Q: The target is a thiol:disulfide interchange protein DsbD N-terminal domain-containing protein from an Acidobacteriota bacterium.

Target sequence: MPIMWCALIAMVLTAAPIETMHVKVATSVKDAATRRATLVVDVEPKPRMHVYAPGQPGFIVVSLTLEKDPAFTAAAPKFPKPEKIVFAPLNETQLVYAKPFRIVQDVTRTSRGPLTIKGTLRYQACDDTVCYRPTNVPLEWTVR

Starting minibinder sequence: GDWIVVRSKNASRLQIAGRTIDDVISKLRDRLDYIAEQLKKGVEYEVISEDPEPKERVEKLIEEIRKAVQ

This is the structural model for those sequences.
Amino acid sequence: MPIMWCALIAMVLTAAPIETMHVKVATSVKDAATRRATLVVDVEPKPRMHVYAPGQPGFIVVSLTLEKDPAFTAAAPKFPKPEKIVFAPLNETQLVYAKPFRIVQDVTRTSRGPLTIKGTLRYQACDDTVCYRPTNVPLEWTVR
Amino acid sequence: GDWIVVRSKNASRLQIAGRTIDDVISKLRDRLDYIAEQLKKGVEYEVISEDPEPKERVEKLIEEIRKAVQ
């Protein structure tokens, strides 16, 4: 009885990680109160990869876009302070995420009960000499 | 040092760096479909090199790709 109950709770809270050629992505929900929740995206660039932070001119920067739904409203996503690297071939300072980072987005639902929210993480990954094709990662959160 | 850099002028949808022409050409060839898509959309590219001969050869290759997708 107790083992089956704990397993069911764990399965309800699962956020399966998503892996692309350049990043690992995981979703979760925190601070779920009556009508408020924080959507979380944890992004881990793979070894030697980096993605571009918001505010970097000239690149497709990391963005998070939620599918519109009358069941909720959303604040703008919050991105952490970027890392500065030097692109050696041009001696150019670039704003990137090369280490694991977290995006958060506060949502307010208009009704009670379980809510599924869909969104898209978009990024362009580069190594020290090559930038790769931009990628869209479909994401989903379940808010209880 | 001696770098050859290919990057888009107006939006950095492509950035490739290599120390030799062969390295740059190999990287361009590996991404040919993506480059062709961007050139067909009118994306402009620049080649940055201190050595004019590698610069000119890479510029000619990009122009040949552009003509092929017109």

A: All the structures and binding outcomes discussed here are computed predictions, not measurements.

Q: The first round is A11→K, in a binder loop where the alanine only grazes target G58. What happens?

A: Predicted binding is essentially unchanged, so the starting design remains the current lead. Lysine also just brushes G58, which suggests that its extra length and charge find no partner.

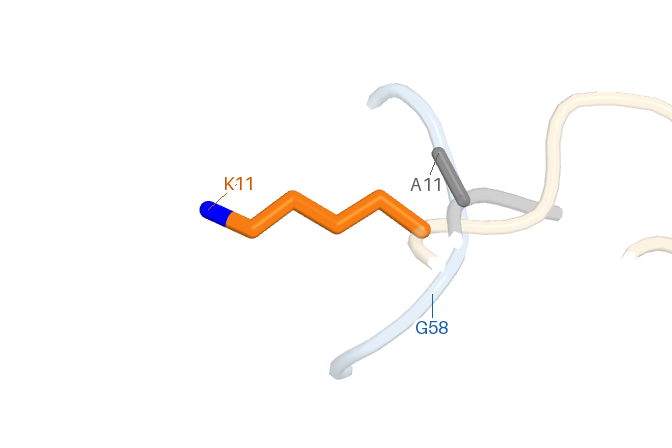
A11→K beside target G58, with the old side chain in gray, the new one in orange and target residues in blue. Throughout, dashed lines are the polar contacts of just the one model drawn; the text counts only contacts that most of the models share.

Q: V5, on the binder's first strand, rests against target L90. What does V5→E do?

A: It is expected to reduce affinity sharply, and it is dropped. The binder can no longer be placed reliably on the target. A likely reason is the cost of pulling a charged group out of water to sit against a leucine.

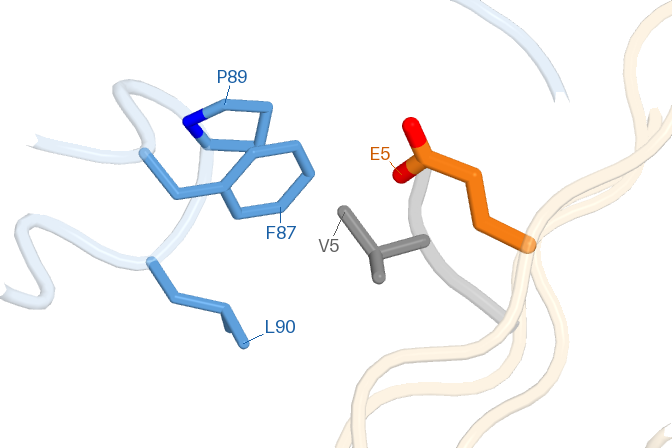
V5→E with target F87, P89 and L90.

Q: Next come R13→A, K27→R and R31→G together. In the binder's loop, R13 touches target I60, lies near the like-charged target R122 and hydrogen-bonds through its backbone to target Q124. On the first helix, K27 hydrogen-bonds to target T129, and both K27 and R31 touch target V130.

A: The combination comes out level in the prediction, and the lead stays. A13 keeps only the backbone bond, and G31 has no lasting contact. R27 retains the lysine's partners, adding a salt bridge to target D127 and a hydrogen bond to target Y132. Gains and losses may cancel.

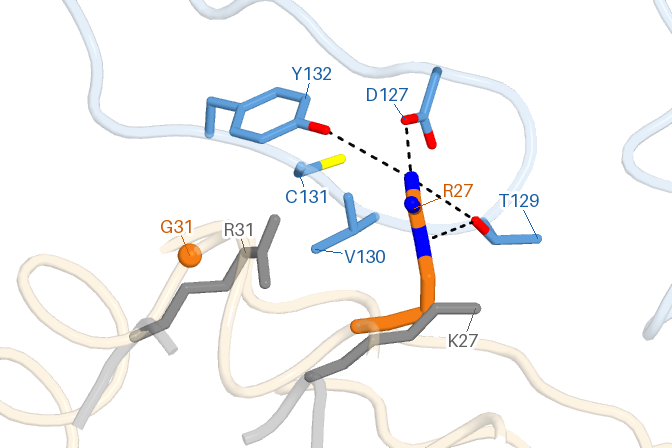
K27→R and R31→G with target D127, T129, V130, C131 and Y132.

Q: A17, on the binder's second strand, sits against target P89 and T129 and pairs its backbone with that of T129. How does A17→V fare?

A: It is a far poorer predicted binder, so alanine stays. Valine keeps those contacts and reaches target F87, but binder W3 loses T129. Binder S12 also gives up target G58 and F59, which binder R13 takes over. The branched side chain may wedge the surrounding interface out of position.

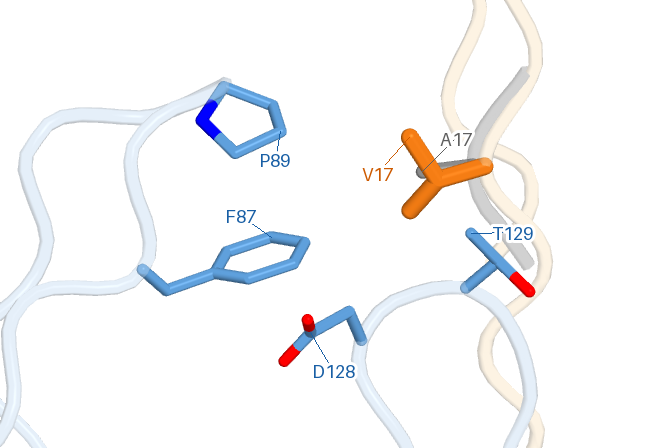
A17→V with target F87, P89, D128 and T129.

Q: And A17→S, at the same spot against target P89 and T129?

A: Serine comes out behind in the prediction, though by less than valine. It keeps the backbone bond and P89, but leans on target F87 in place of T129. Again binder W3 loses T129, and binder S12 loses target G58 and F59. Even an added hydroxyl seems awkward in this snug, largely nonpolar site.

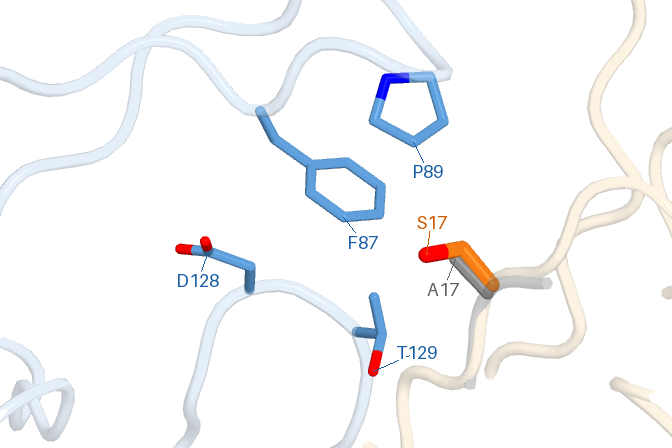
A17→S with target F87, P89, D128 and T129.

Q: What about R7→S, A11→I and Y34→P? R7, on the first strand, touches target L90 and forms a salt bridge with target E92. A11 grazes target G58, and Y34, on the first helix, lies against target R133 and P134.

A: Together they are predicted to destabilize the complex greatly, and none is kept. I11 gains a backbone bond to target F59 and contact with target I60, but S7 has no stable partner and P34 only skims R133. Binder I48 also loses L90. Proline may distort the helix, although its effect cannot be separated from the others.

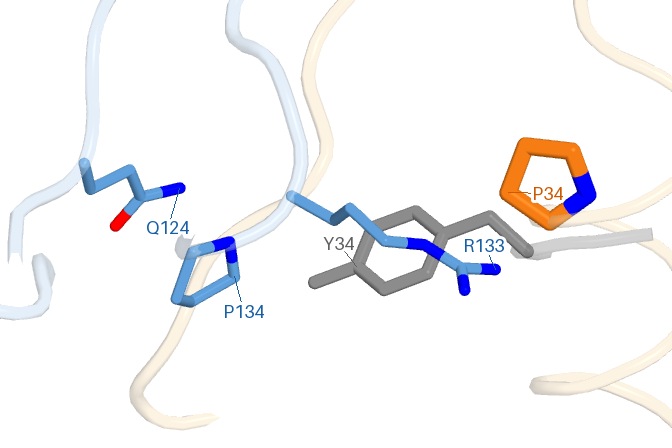
Y34→P with target Q124, R133 and P134.

Q: I21→L changes a residue in the binder's first helix that has no steady contact with the target. What is the result?

A: It is expected to enhance affinity, and this design becomes the current lead. Leucine makes no lasting target contact either, so the contacts do not explain the gain. A change in the binder's own packing is one possibility.

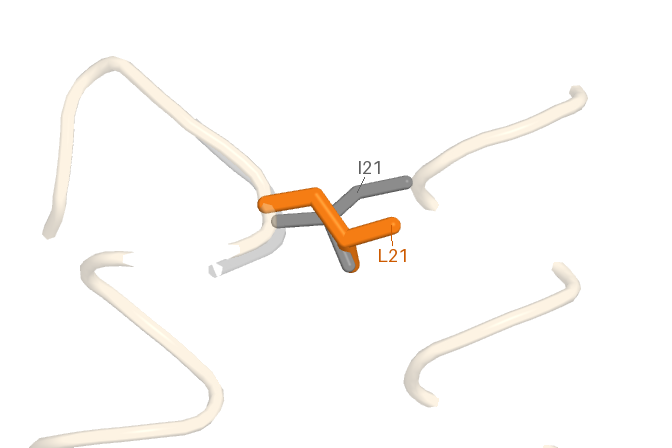
I21→L, with no target residue close enough to be drawn.

Q: Now S12→R and R31→H. In the current lead, loop residue S12 touches target F59 and bonds through its backbone to target Q124, while R31 rests on target V130.

A: The pair comes out ahead in the prediction, and both mutations are carried forward. R12 trades the serine's contacts for a backbone-to-backbone hydrogen bond with target G58. H31 keeps V130 and adds target Y132. A better-seated loop or a ring packing near the tyrosine could help, but neither mutation can take the credit alone.

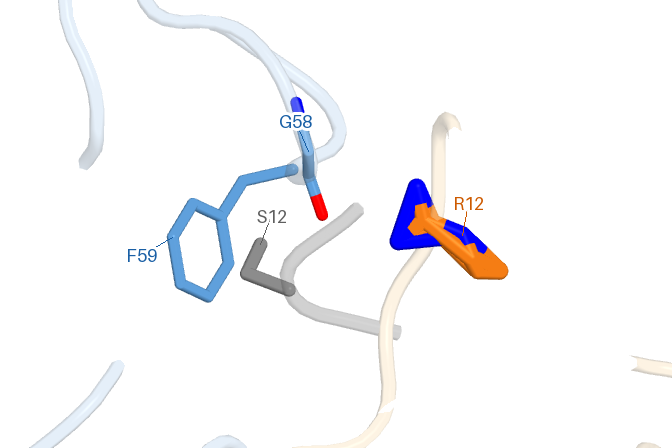
S12→R with target G58 and F59, the old binder laid onto the new pose.

Q: What does A17→P do, where alanine touches target P89 and T129 and bonds to the T129 backbone?

A: It falls far behind the current lead in the prediction, and no dependable bound arrangement emerges. Proline lacks an amide hydrogen and restricts the backbone, so it probably disrupts strand pairing with the target as well as crowding the site.

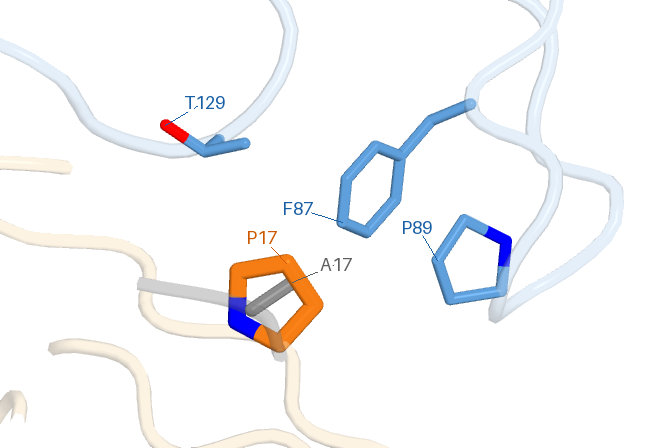
A17→P with target F87, P89 and T129.

Q: This round combines R13→I, A17→H and K27→L. R13 contacts target I60 and Q124, A17 sits on target P89 and T129, and K27 bonds to T129 while touching target V130. How do they do?

A: The design is a much poorer predicted binder and is set aside. H17 adds packing on target F87 and D128 and hydrogen bonds to the target backbone, yet binder W3 loses T129. I13 keeps only the Q124 bond, and L27 merely rests on T129. Crowding at position 17 would fit the earlier rounds, though the other losses may contribute.

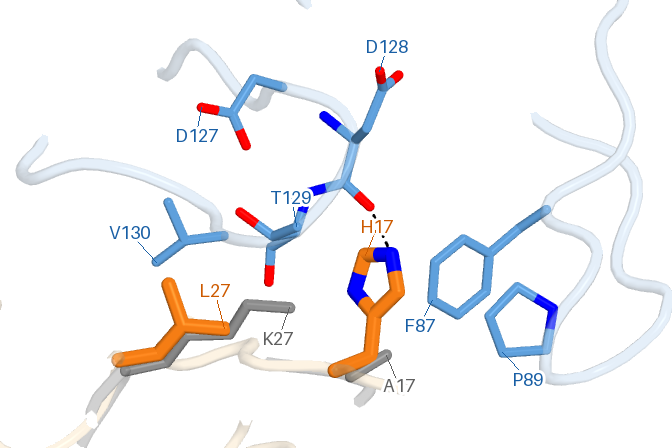
A17→H and K27→L with target F87, P89, D127, D128, T129 and V130.

Q: How about A17→T alone, again facing target P89 and T129?

A: A large drop in affinity is predicted, so the lead holds. Threonine reproduces the alanine's contacts, and the only loss is between binder W3 and target T129. Like valine, it branches right next to the backbone, where there seems to be little room.

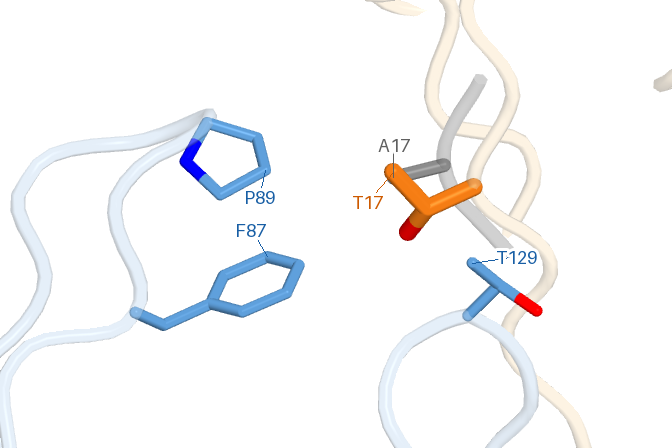
A17→T with target F87, P89 and T129.

Q: Next are V5→I and R13→I. V5 lies against target L90, and R13 touches target I60 while its backbone bonds to target Q124.

A: The prediction shows no real difference, and the lead is unchanged. I5 keeps L90 and adds target P89, while I13 preserves both of the arginine's contacts. Position 5 appears to accept a slightly larger nonpolar residue, and position 13 does not seem to need a charge.

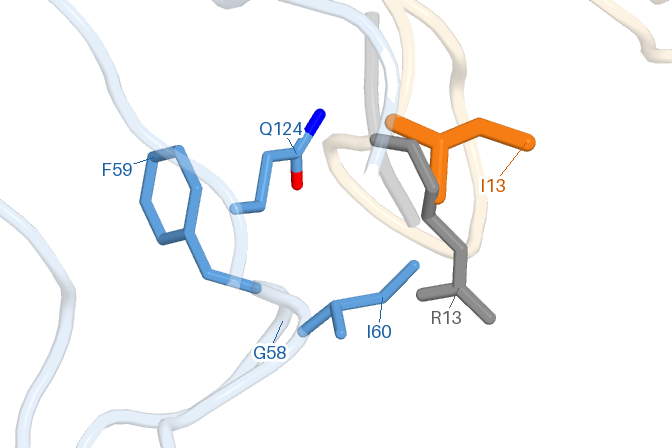
R13→I with target G58, F59, I60 and Q124.

Q: What of A11→G with D33→E? Loop residue A11 brushes target G58, and helix residue D33 just reaches target R133.

A: Expected affinity stays about the same, and neither is adopted. G11 forms a backbone bond with G58, perhaps thanks to its flexibility, while E33 remains at the fringe of R133. The extra hydrogen bond brings no evident net benefit.

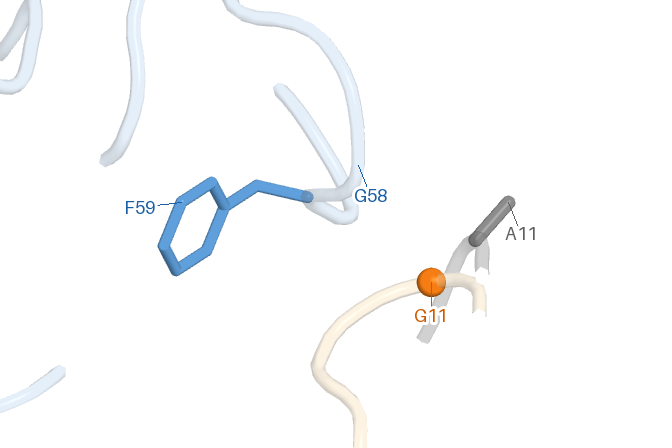
A11→G with target G58 and F59.

Q: Then come W3→V, V5→L and R13→W. Loop residue W3 covers target P89 and T129, V5 meets target L90, and R13 contacts target I60 and Q124.

A: This set is predicted to destabilize the complex and is not kept. V3 reaches only P89, L5 adds target F87, and W13 keeps the arginine's contacts. Binder R12 gains a salt bridge to target E92, but binder A17 loses P89 and binder I48 loses L90. Looser packing around those two target residues is a plausible cause, with no single mutation isolated.

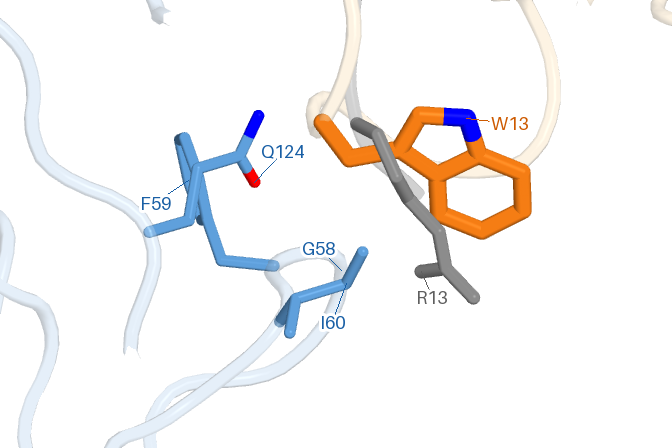
R13→W with target G58, F59, I60 and Q124.

Q: Consider V5→L, Q15→W and E37→Q. V5 touches target L90. Q15, on the second strand, nestles among target F59, F87 and C131 and pairs with the C131 backbone. E37, on the first helix, forms a salt bridge with target R133.

A: They come out far behind in the prediction and are discarded. The modelled pose is too uncertain to read contacts from. Tryptophan may be too bulky for position 15, and a neutral Q37 cannot make the salt bridge, but the share of each mutation is unknown.

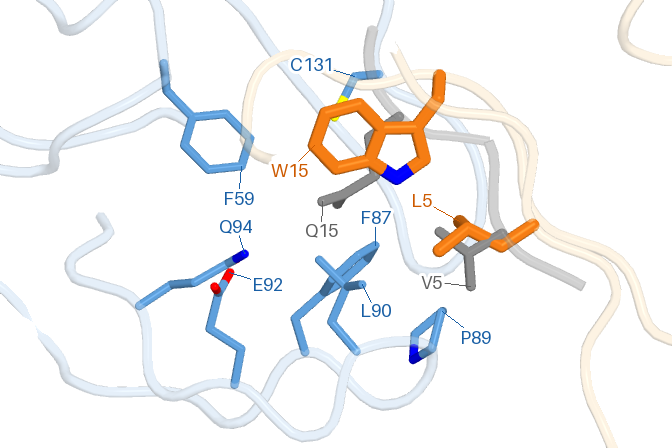
Q15→W and V5→L with target F59, F87, P89, L90, E92, Q94 and C131.

Q: Binder R12 bonds backbone to backbone with target G58. What follows from R12→E?

A: The result is a poorer predicted binder, so arginine stays. E12 leaves G58, settles on target I60 and P134, and forms a salt bridge with target R122. Its loop neighbors pick up new contacts, while binder Y34 loses P134. The new charge pair may draw the loop into a less favorable position.

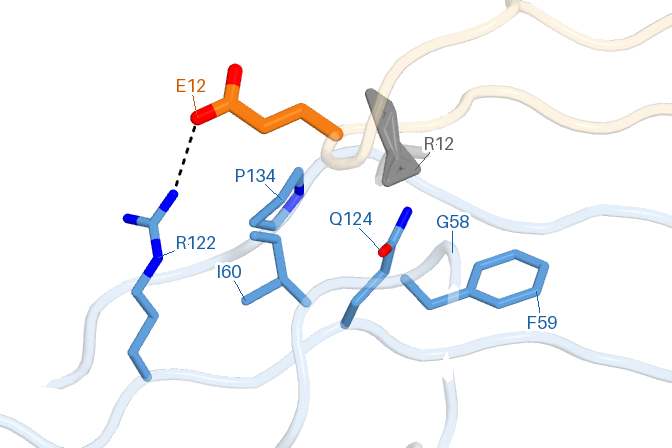
R12→E with target G58, F59, I60, R122, Q124 and P134.

Q: And R12→L, I16→L and A17→L? R12 has that bond to target G58, strand residue I16 lightly touches target T129 and V130, and A17 sits on target P89 and T129.

A: The trio is expected to reduce affinity greatly, leaving the lead in place. L12 keeps G58 and adds target F59 and Q124, L16 packs against V130, and L17 adds target F87. However, binder W3 and K27 lose their packing and hydrogen bond, respectively, with T129, and binder V5 loses target L90. Bulk at position 17 is again a suspect, though it is not isolated here.

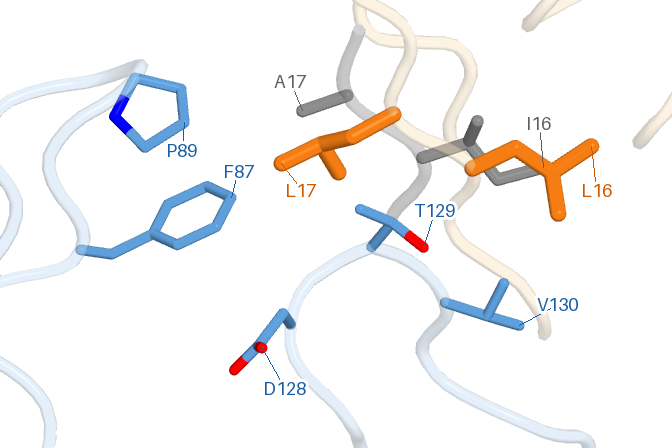
A17→L and I16→L with target F87, P89, D128, T129 and V130.

Q: What happens with R7→P, where arginine lies along target L90 and pairs with target E92?

A: It comes out behind in the prediction and is dropped. P7 has no lasting target contact, and binder I48 loses L90. Binder R12 takes up the E92 salt bridge and binder V5 gains target P89, apparently without making up the difference. Serine here went with the same losses, so the missing arginine may matter alongside any strain from proline.

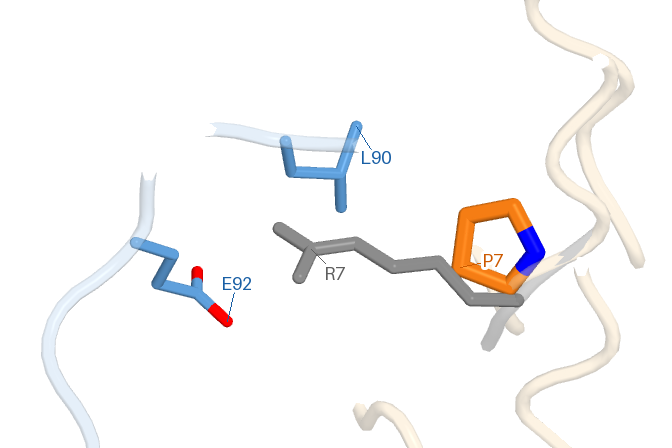
R7→P with target L90 and E92.

Q: How do R13→S, I35→V and Q38→E fare? R13 touches target I60 and bonds through its backbone to target Q124. I35 and Q38, on the first helix, have no steady target partners.

A: They are predicted to stabilize the complex, and all three enter the current lead. S13 keeps the Q124 bond and gives up I60, while V35 and E38 still make no lasting contact. The contacts do not account for the improvement, and it cannot be assigned to one mutation.

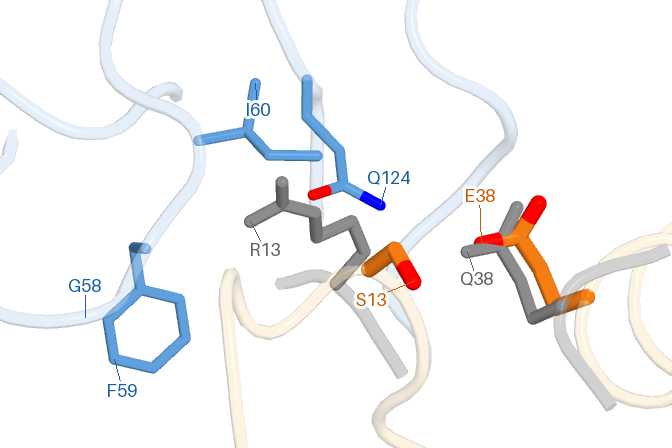
R13→S and Q38→E with target G58, F59, I60 and Q124.

Q: Which design is the best overall?

A: It is the one carrying S12→R, R13→S, I21→L, R31→H, I35→V and Q38→E. It is a far better predicted binder than the start, and its interface is modelled with confidence.

Final sequence: GDWIVVRSKNARSLQIAGRTLDDVISKLRDHLDYVAEELKKGVEYEVISEDPEPKERVEKLIEEIRKAVQ

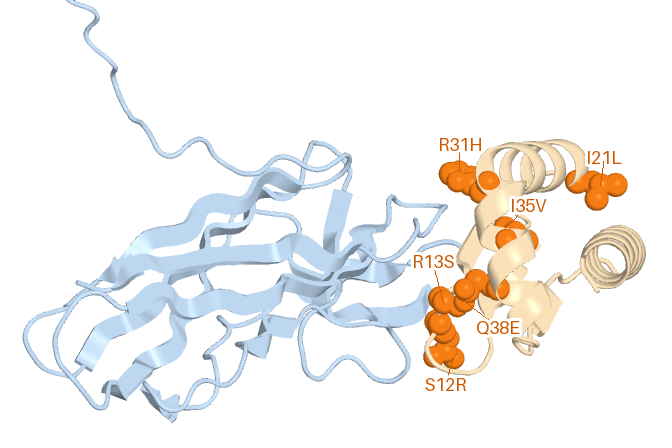
The whole final complex, with the target in pale blue, the binder in pale orange and the side chains that differ from the start as orange spheres.

Q: What does this target want from a binder?

A: The predictions favor a binder strand that pairs backbone to backbone with the target, Q15 with target C131 and A17 with target T129. Alanine is the clear preference at position 17. Serine reduces predicted affinity, and valine, threonine and proline reduce it greatly, as do the combinations containing histidine or leucine there.

Beside that strand, they favor nonpolar cover for target P89 and L90, supplied by binder W3, V5 and I48, with R7 both lying on L90 and pairing with target E92. Valine or isoleucine suits position 5. Along the helix, the favored design has K27 hydrogen-bonding to target T129, H31 against target V130 and Y132, the Y34 ring on target Y132, R133 and P134, and an acidic E37 opposite R133. These helix positions change only in combinations, so their individual needs are less certain.

The binder's loop holds target G58 and Q124 through backbone atoms at positions 12 and 13, and positions 11 and 13 appear to tolerate varied side chains. The predictions argue against glutamate at 5 or 12, proline in the contacting strands and, more tentatively, proline at 34 or tryptophan at 15. Extra contacts often fail to help when established ones are displaced, while a conservative change away from the interface, such as I21→L, can enhance predicted affinity.